# Reading the interface of a minibinder for a GIY-YIG protein

The target is a bacterial GIY-YIG domain-containing protein. Its site combines a strand with neighbouring helices and a loop, presenting charged groups, hydrophobic side chains and exposed backbone.

Target sequence: MHFAYMVRCSDNSLYSGYTKGNGPEKRIEMHNRGIGSKYTRARLPVKLVYFEKFQSKSEAMKREYAFKKLNKKQKEKLVKEFGME

Starting 94-residue minibinder: DEREIEYDKIKEHAMDDVLEKYEKEKGKNFELILKIIKEMLSEVKKRAKKKGLSDLVNNKDLITTAKDYLMFMLEDKKEKEAVENVYKKLMAEQ

Computed backbone of the complex, before any changes:
């Protein structure tokens, strides 16, 4: 399975990513160990707050790219409606 | 900043893709780990070039990133020892 996800960083910003596997949790742990993006490494800890599941790598990566085009207000709306926070 | 985030994603995705090719190999020794890390570096450089991000490539950073990635992803103690030994060899060559 493939996932497009967002994490809440320590400075209250949102970071979007892609991962494959049984869930985004392993990738979040990788971030929290400092083995990720420079962005998240500077803003630890990070917390999973949003994800979407896909059968296809290409669809998940397209969604990740779409998240990058959203402004903060638009991303916060997705996170709020998802209800994981 | 956007370019740096894109580069970090290239590194992450390339390392995932390369490691997947070897996921069924058990007892990865020094030579196989060396091959895997070299493939990761090569794949990152190839993708970075395609995106116009070659200026962000740093060999020491890539070797360290690949080492940290494999230390997290591999669970076997002997495989982890091989990763540390390959890391030391590659860093000494820089």
């Amino acid at each position: 399975m493939h996932f497009a996800y967002m994490v809440r960083c320590s400075d209250n910003s949102l970071y979007s990513g892609y991962t494959k596997g049984n869930g985004p949790e392993k990738r979040i742990e990788m971030h929290n160990r400092g083995i990720g993006s420079k962005y998240t490494r500077a803003r630890l800890p990070v917390k999973l707050v949003y994800f979407e599941k896909f059968q296809s790598k290409s669809e998940a990566m397209k969604r990740e790219y779409a998240f990058k085009k959203l402004n903060k207000k638009q991303k916060e709306k997705l996170v709020k409606e998802f209800g994981m926070e | 900043d956007e370019r740096e985030i894109e580069y970090d994603k290239i590194k992450e995705h390339a390392m995932d893709d390369v490691l997947e090719k070897y996921e069924k190999e058990k007892g990865k020794n020094f030579e196989l780990i060396l091959k895997i890390i070299k493939e990761m570096l090569s794949e990152v450089k190839k993708r970075a070039k395609k995106k116009g991000l070659s200026d962000l490539v740093n060999n020491k950073d890539l070797i360290t990133t690949a080492k940290d990635y494999l230390m997290f992803m591999l669970e076997d103690k002997k495989e982890k020892e091989a990763v540390e030994n390959v890391y030391k060899k590659l860093m000494a060559e820089q």

Nothing here is measured: structures and binding outcomes alike are computed. Each candidate is built from and ranked against the template, the best design so far. Replacements are always in the binder, which meets the target through helices 1 and 3.

## K9R and H13D

Problem: How does K9R with H13D compare with the template in affinity?

Solution: It is predicted to fall far short. In helix 1, Arg9 keeps the salt bridge to target Glu64, but loses the hydrogen bond to target Tyr15 and sits near the target's like-charged Lys68. Asp13 gives up histidine's packing against target Met61.

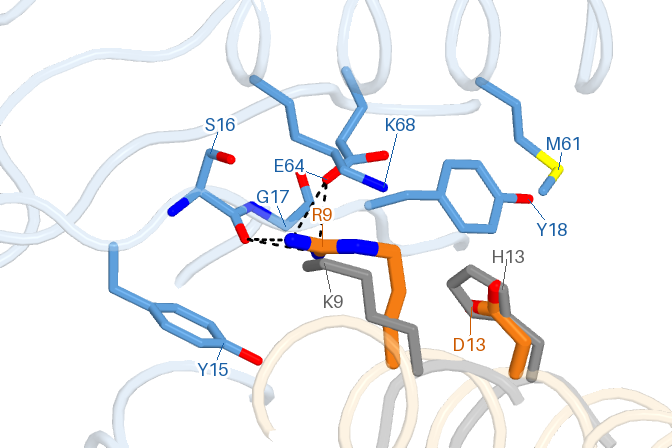
K9R and H13D near target Tyr15, Met61, Glu64 and Lys68, with old side chains gray, new ones orange and target residues blue. Dashes in these pictures mark polar contacts in a single prediction; some don't hold up in repeat predictions, and the text doesn't count them.

## E6D and D16I

Problem: Should we worry about E6D with D16I?

Solution: Yes, binding is predicted to worsen. In helix 1, Asp6 gains a salt bridge to target Lys68, while Ile16 loses one to target Arg27. The lost bridge may matter more.

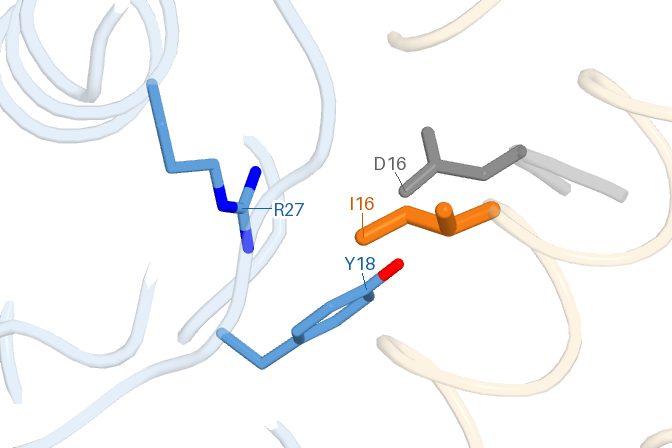
D16I beside target Tyr18 and Arg27.

## H13T and D17E

Problem: Do H13T and D17E improve binding?

Solution: No, modelled binding declines. Glu17 preserves the salt bridge from helix 1 to target Lys57, but the smaller Thr13 only grazes target Met61, suggesting that histidine's packing is useful.

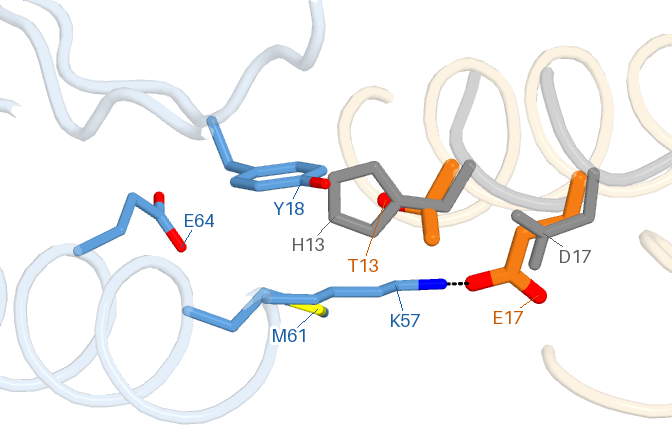
H13T and D17E near target Lys57 and Met61.

## E12Y and F72W

Problem: Should E12Y with F72W bind worse than the template?

Solution: Yes, far worse, by prediction. Tyr12 in helix 1 trades a salt bridge with target Arg27 for packing against target Met30 and Gly36. Trp72 in helix 3 keeps most of phenylalanine's contacts but loses target Ile35. Either larger ring may fit poorly.

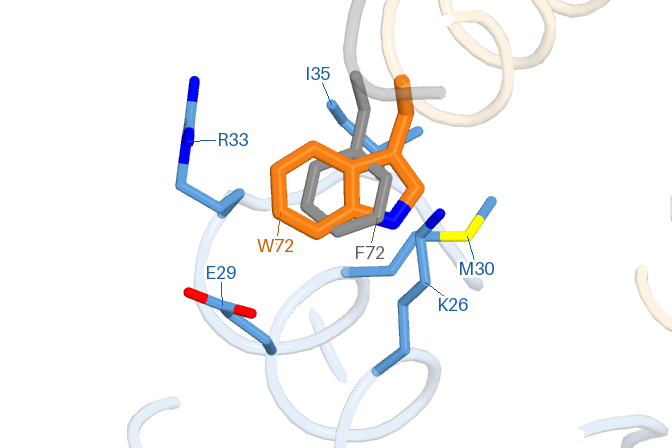
F72W among target Lys26, Glu29, Met30, Arg33 and Ile35.

## E6F and D8E

Problem: Gain, loss or no change from E6F with D8E?

Solution: A large predicted loss. Position 6 stays peripheral. Nearby in helix 1, Glu8 still bonds to the target's Lys38 backbone but loses aspartate's hydrogen bond to target Ser37, perhaps because it is too long.

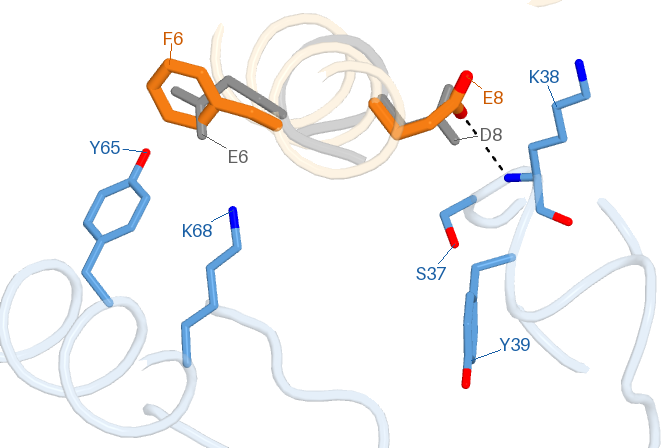
D8E and E6F with target Ser37, Lys38, Tyr65 and Lys68.

## E12R and F72L

Problem: How does E12R with F72L compare with the template?

Solution: Its predicted affinity falls far short. No reliable pose emerges, so its contacts are unknown. Arg12 might repel target Arg27, glutamate's former partner, and leucine may underfill phenylalanine's patch.

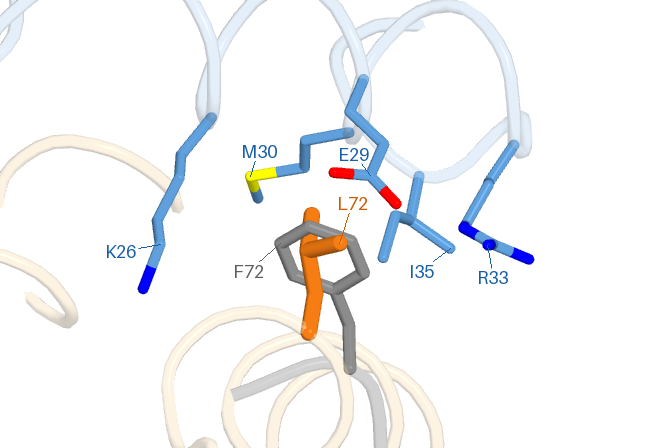
F72L with target Lys26, Met30 and Ile35.

## K9R and D17E

Problem: Are K9R and D17E cause for concern?

Solution: Yes, binding is expected to weaken. Arg9 loses hydrogen bonds to target Tyr15 and Ser16 and again approaches the target's positive Lys68. This time, Glu17 scarcely reaches target Lys57.

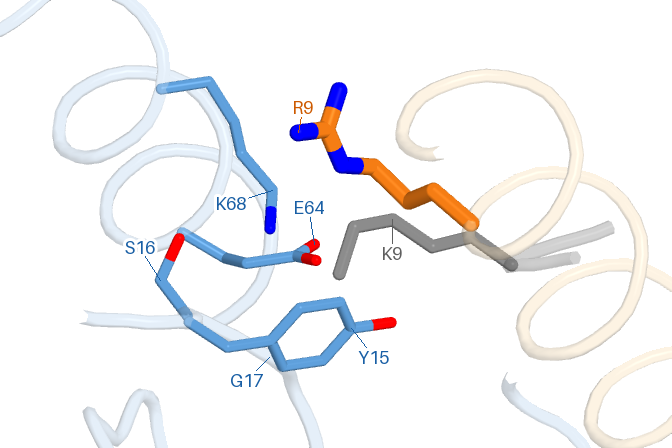
K9R near target Tyr15, Ser16, Glu64 and Lys68.

## K9N and D61E

Problem: Do K9N and D61E improve binding?

Solution: Yes, predicted binding improves, and this candidate becomes the template. Asn9 keeps hydrogen bonds to the target's Tyr15 and Ser16 backbone, and replaces lysine's salt bridge with hydrogen bonds to target Glu64 and Lys68. A neutral amide plausibly suits these oppositely charged neighbours. Binder Ile5 and Asp8 also settle against target Tyr15. Glu61 in helix 3 makes no lasting contact, though it may contribute.

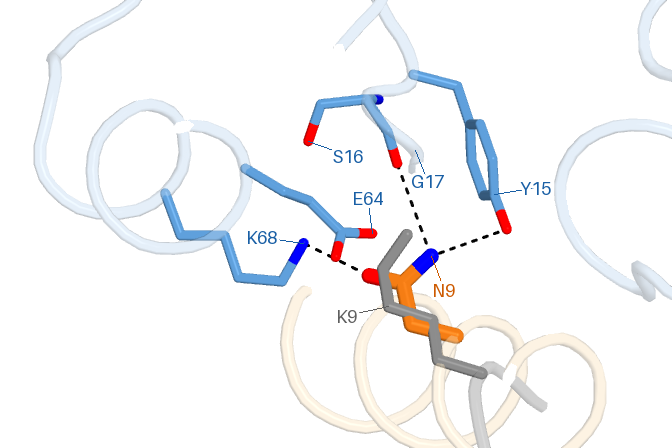
K9N near target Tyr15, Ser16, Glu64 and Lys68.

## D8I and D17W

Problem: Should D8I with D17W bind worse than the template?

Solution: Yes, far worse in the model, which cannot place it reliably. Isoleucine cannot supply Asp8's hydrogen bonds, nor tryptophan Asp17's salt bridge to target Lys57, so both are suspects.

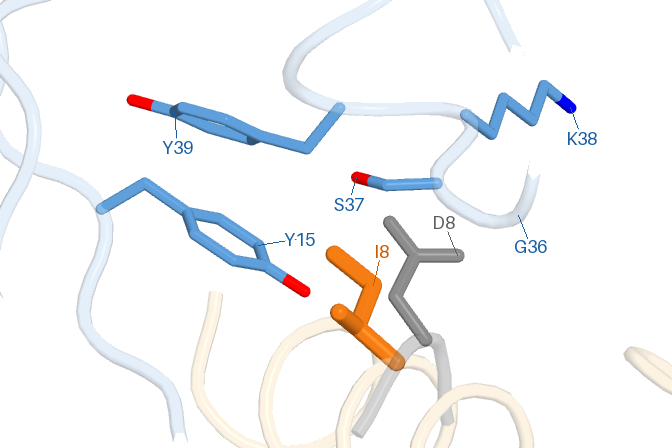
D8I, overlaid on the template's pose, near target Ser37, Lys38 and Tyr39.

## D17Y and F72K

Problem: Gain, loss or no change from D17Y with F72K?

Solution: A large predicted loss, with the pose uncertain. Tyr17 removes the charge that pairs with target Lys57. Lys72 replaces a well-packed ring with a charge that target Lys26 and Arg33 might repel.

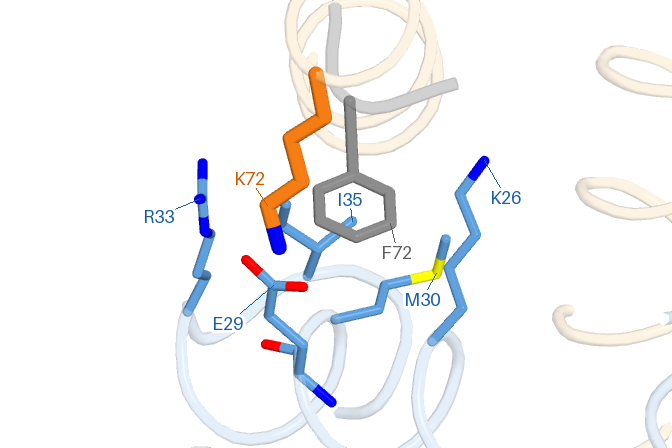
F72K, overlaid on the template's pose, near target Lys26, Met30 and Arg33.

## I5Y and D8L

Problem: How does I5Y with D8L compare with the template?

Solution: It falls far short in computed affinity. Tyr5 in helix 1 keeps isoleucine's packing partners and adds hydrogen bonds to target Ser16. Leu8 packs broadly but forfeits hydrogen bonds to target Ser37, Lys38 and Tyr39, which the new contacts apparently cannot replace.

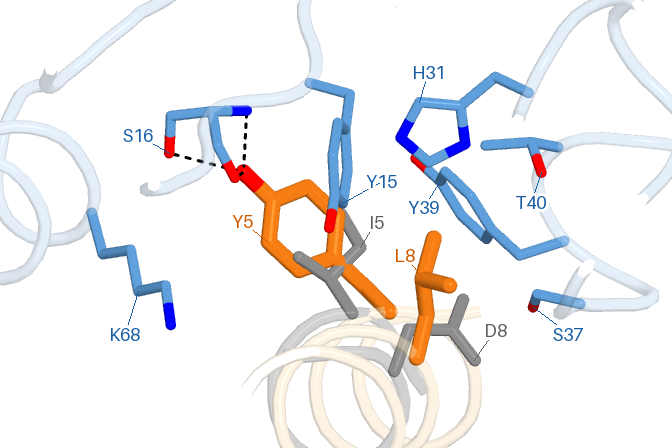
D8L and I5Y near target Tyr15, Ser16, Ser37 and Tyr39.

## N9K and D68E

Problem: Should we worry about N9K with D68E?

Solution: Yes, binding is predicted to worsen. Lys9 regains its bridge to target Glu64 but loses hydrogen bonds to target Tyr15 and Lys68. In helix 3, binder position 68 rests against target Ile35 either way, making lysine the likelier cause.

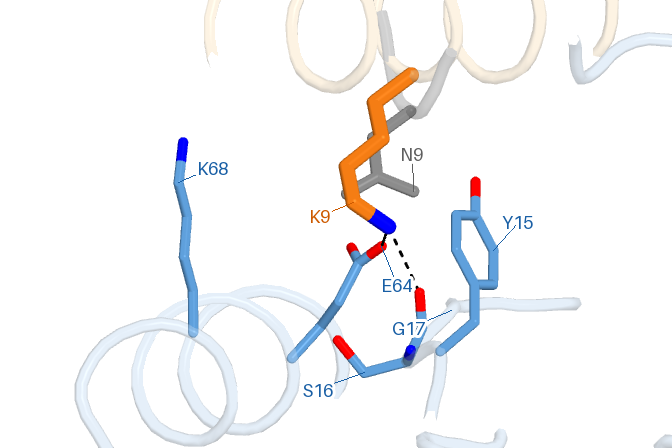
N9K near target Tyr15, Glu64 and Lys68.

## E4Q and E12L

Problem: Do E4Q and E12L improve binding?

Solution: Yes, modelled binding improves, and both join the template. Leu12 exchanges polar bonds to target Tyr15 and Arg27 for packing against target Arg27 and Gly36, suggesting that this spot suits an aliphatic side chain. Gln4 in helix 1 stays against target Lys38 but leaves target Tyr39. Neither replacement can be credited alone.

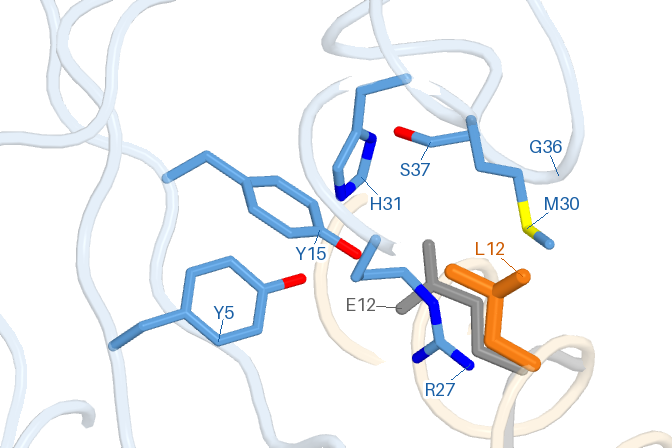
E12L near target Tyr15, Arg27 and Gly36.

## A14V and T65D

Problem: Should A14V with T65D bind worse than the template?

Solution: No, about the same is predicted, so the template stays. Position 14 in helix 1 has no persistent contact either way. In helix 3, where threonine brushes target Gly36, Asp65 forms a salt bridge to target Arg41 without evident benefit.

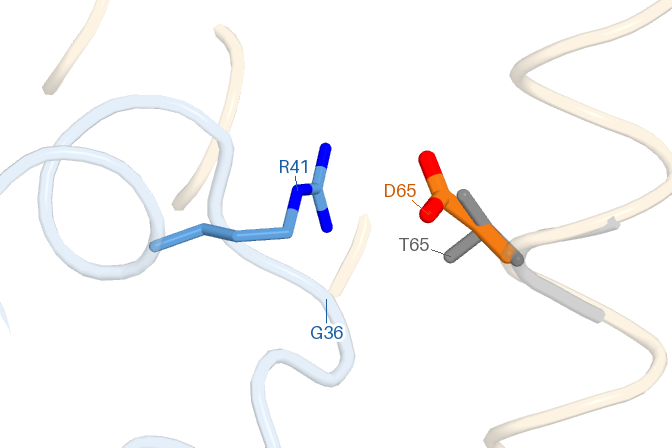
T65D beside target Gly36 and Arg41.

## D8E and T65S

Problem: Gain, loss or no change from D8E with T65S?

Solution: A large computed loss. Glu8 loses hydrogen bonds to target Ser37 and Tyr39, and binder Asn9 loses those to target Ser16 and Glu64. Ser65 sheds only a glancing contact, so glutamate's extra length again looks costly.

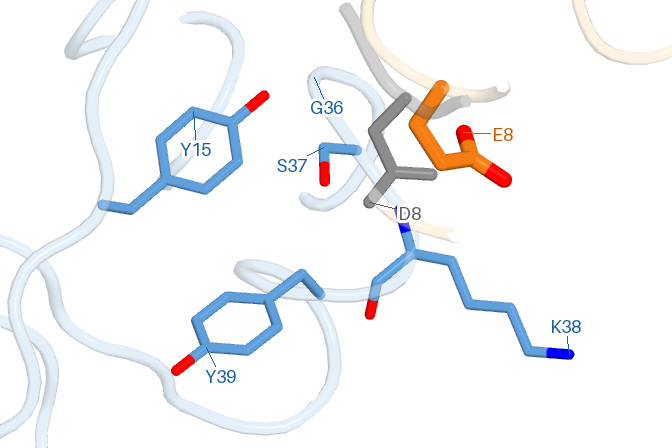
D8E near target Ser37, Lys38 and Tyr39.

## D1E and N9K

Problem: How does D1E with N9K compare with the template?

Solution: It is predicted to fall short. At the binder's tip, Glu1 gains packing against target Tyr39 and a bridge to target Arg43. However, Lys9 drops the hydrogen bond to target Tyr15, and binder Asp8 loses those to target Ser37 and Tyr39, which may outweigh the gains.

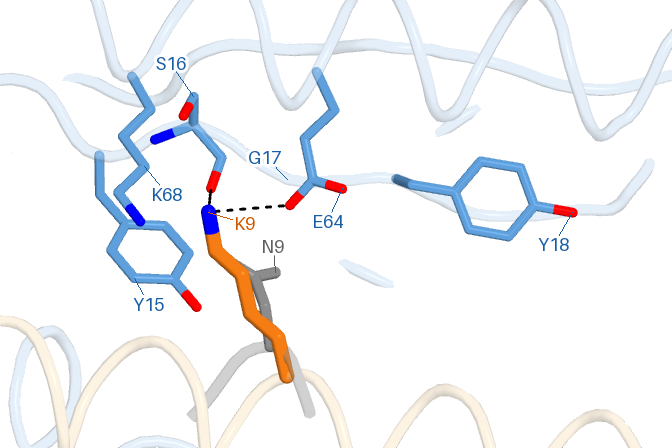
N9K near target Tyr15, Ser16 and Glu64.

## N9Q and M73E

Problem: Are N9Q and M73E cause for concern?

Solution: No, predicted binding seems unchanged, and the template stays. Gln9 keeps only the hydrogen bond to the target's Ser16 backbone. Glu73 in helix 3 still touches target Met30 and adds a bridge to target Lys26. These effects may cancel, or neutrality at position 9 may matter more than individual bonds.

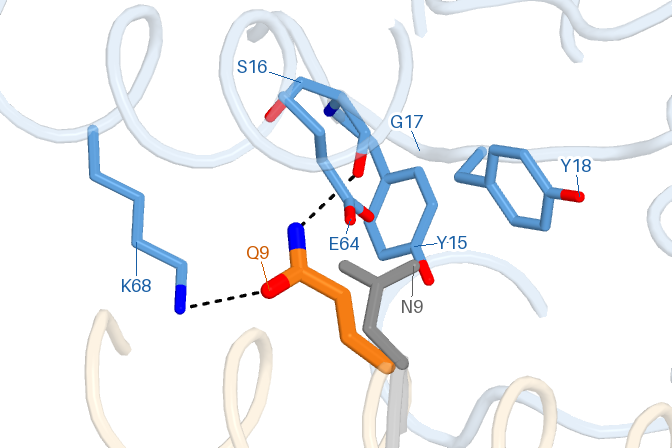
N9Q near target Tyr15, Ser16 and Glu64.

## E2Q and L12I

Problem: Do E2Q and L12I improve binding?

Solution: No, modelled binding is on a par, and neither is kept. Ile12 retains leucine's partners and adds target Met30, while binder Met73 loses that contact. Position 2 in helix 1 remains marginal.

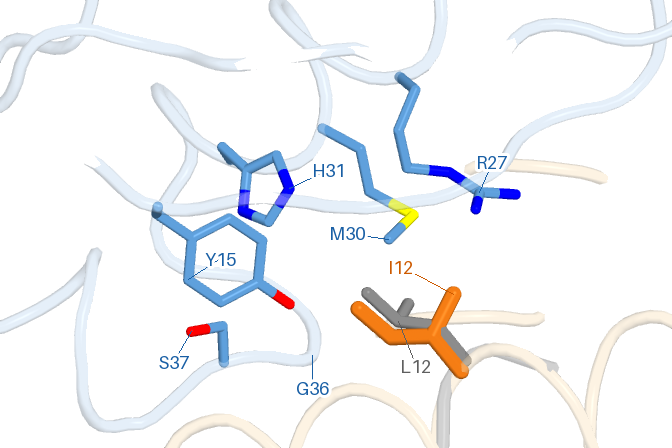
L12I near target Arg27, Met30 and Gly36.

## What this target wants

The best design carries E4Q, K9N, E12L and D61E. It is predicted to bind far better than the start, through a confidently modelled interface.

Final sequence: DERQIEYDNIKLHAMDDVLEKYEKEKGKNFELILKIIKEMLSEVKKRAKKKGLSDLVNNKELITTAKDYLMFMLEDKKEKEAVENVYKKLMAEQ

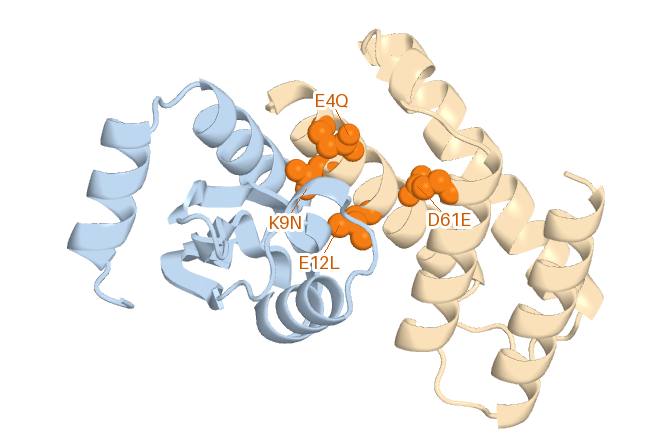
The final complex, with the target pale blue, the binder pale orange and side chains that differ from the start as orange spheres.

Because replacements come in pairs, single-position preferences are inferences. At the interface's core, the predictions favor short Asp8, hydrogen-bonded to the target's Ser37 and the backbone of its Lys38 and Tyr39. They also favor a neutral amide at binder position 9, facing the target's strand, and leucine or isoleucine at 12, against target Arg27 and Gly36.

Around this core, they favor keeping Ile5 against target Tyr15 and Tyr39, His13 against target Tyr18 and Met61, and Phe72 on the patch around target Met30 and Ile35. Binder Asp16 and Asp17 supply salt bridges to target Arg27 and Lys57.

Candidates fare worse in the predictions when they lengthen position 8 or make it hydrophobic, put a positive charge at 9, or replace His13 or Phe72. Extra peripheral salt bridges bring no evident predicted gain.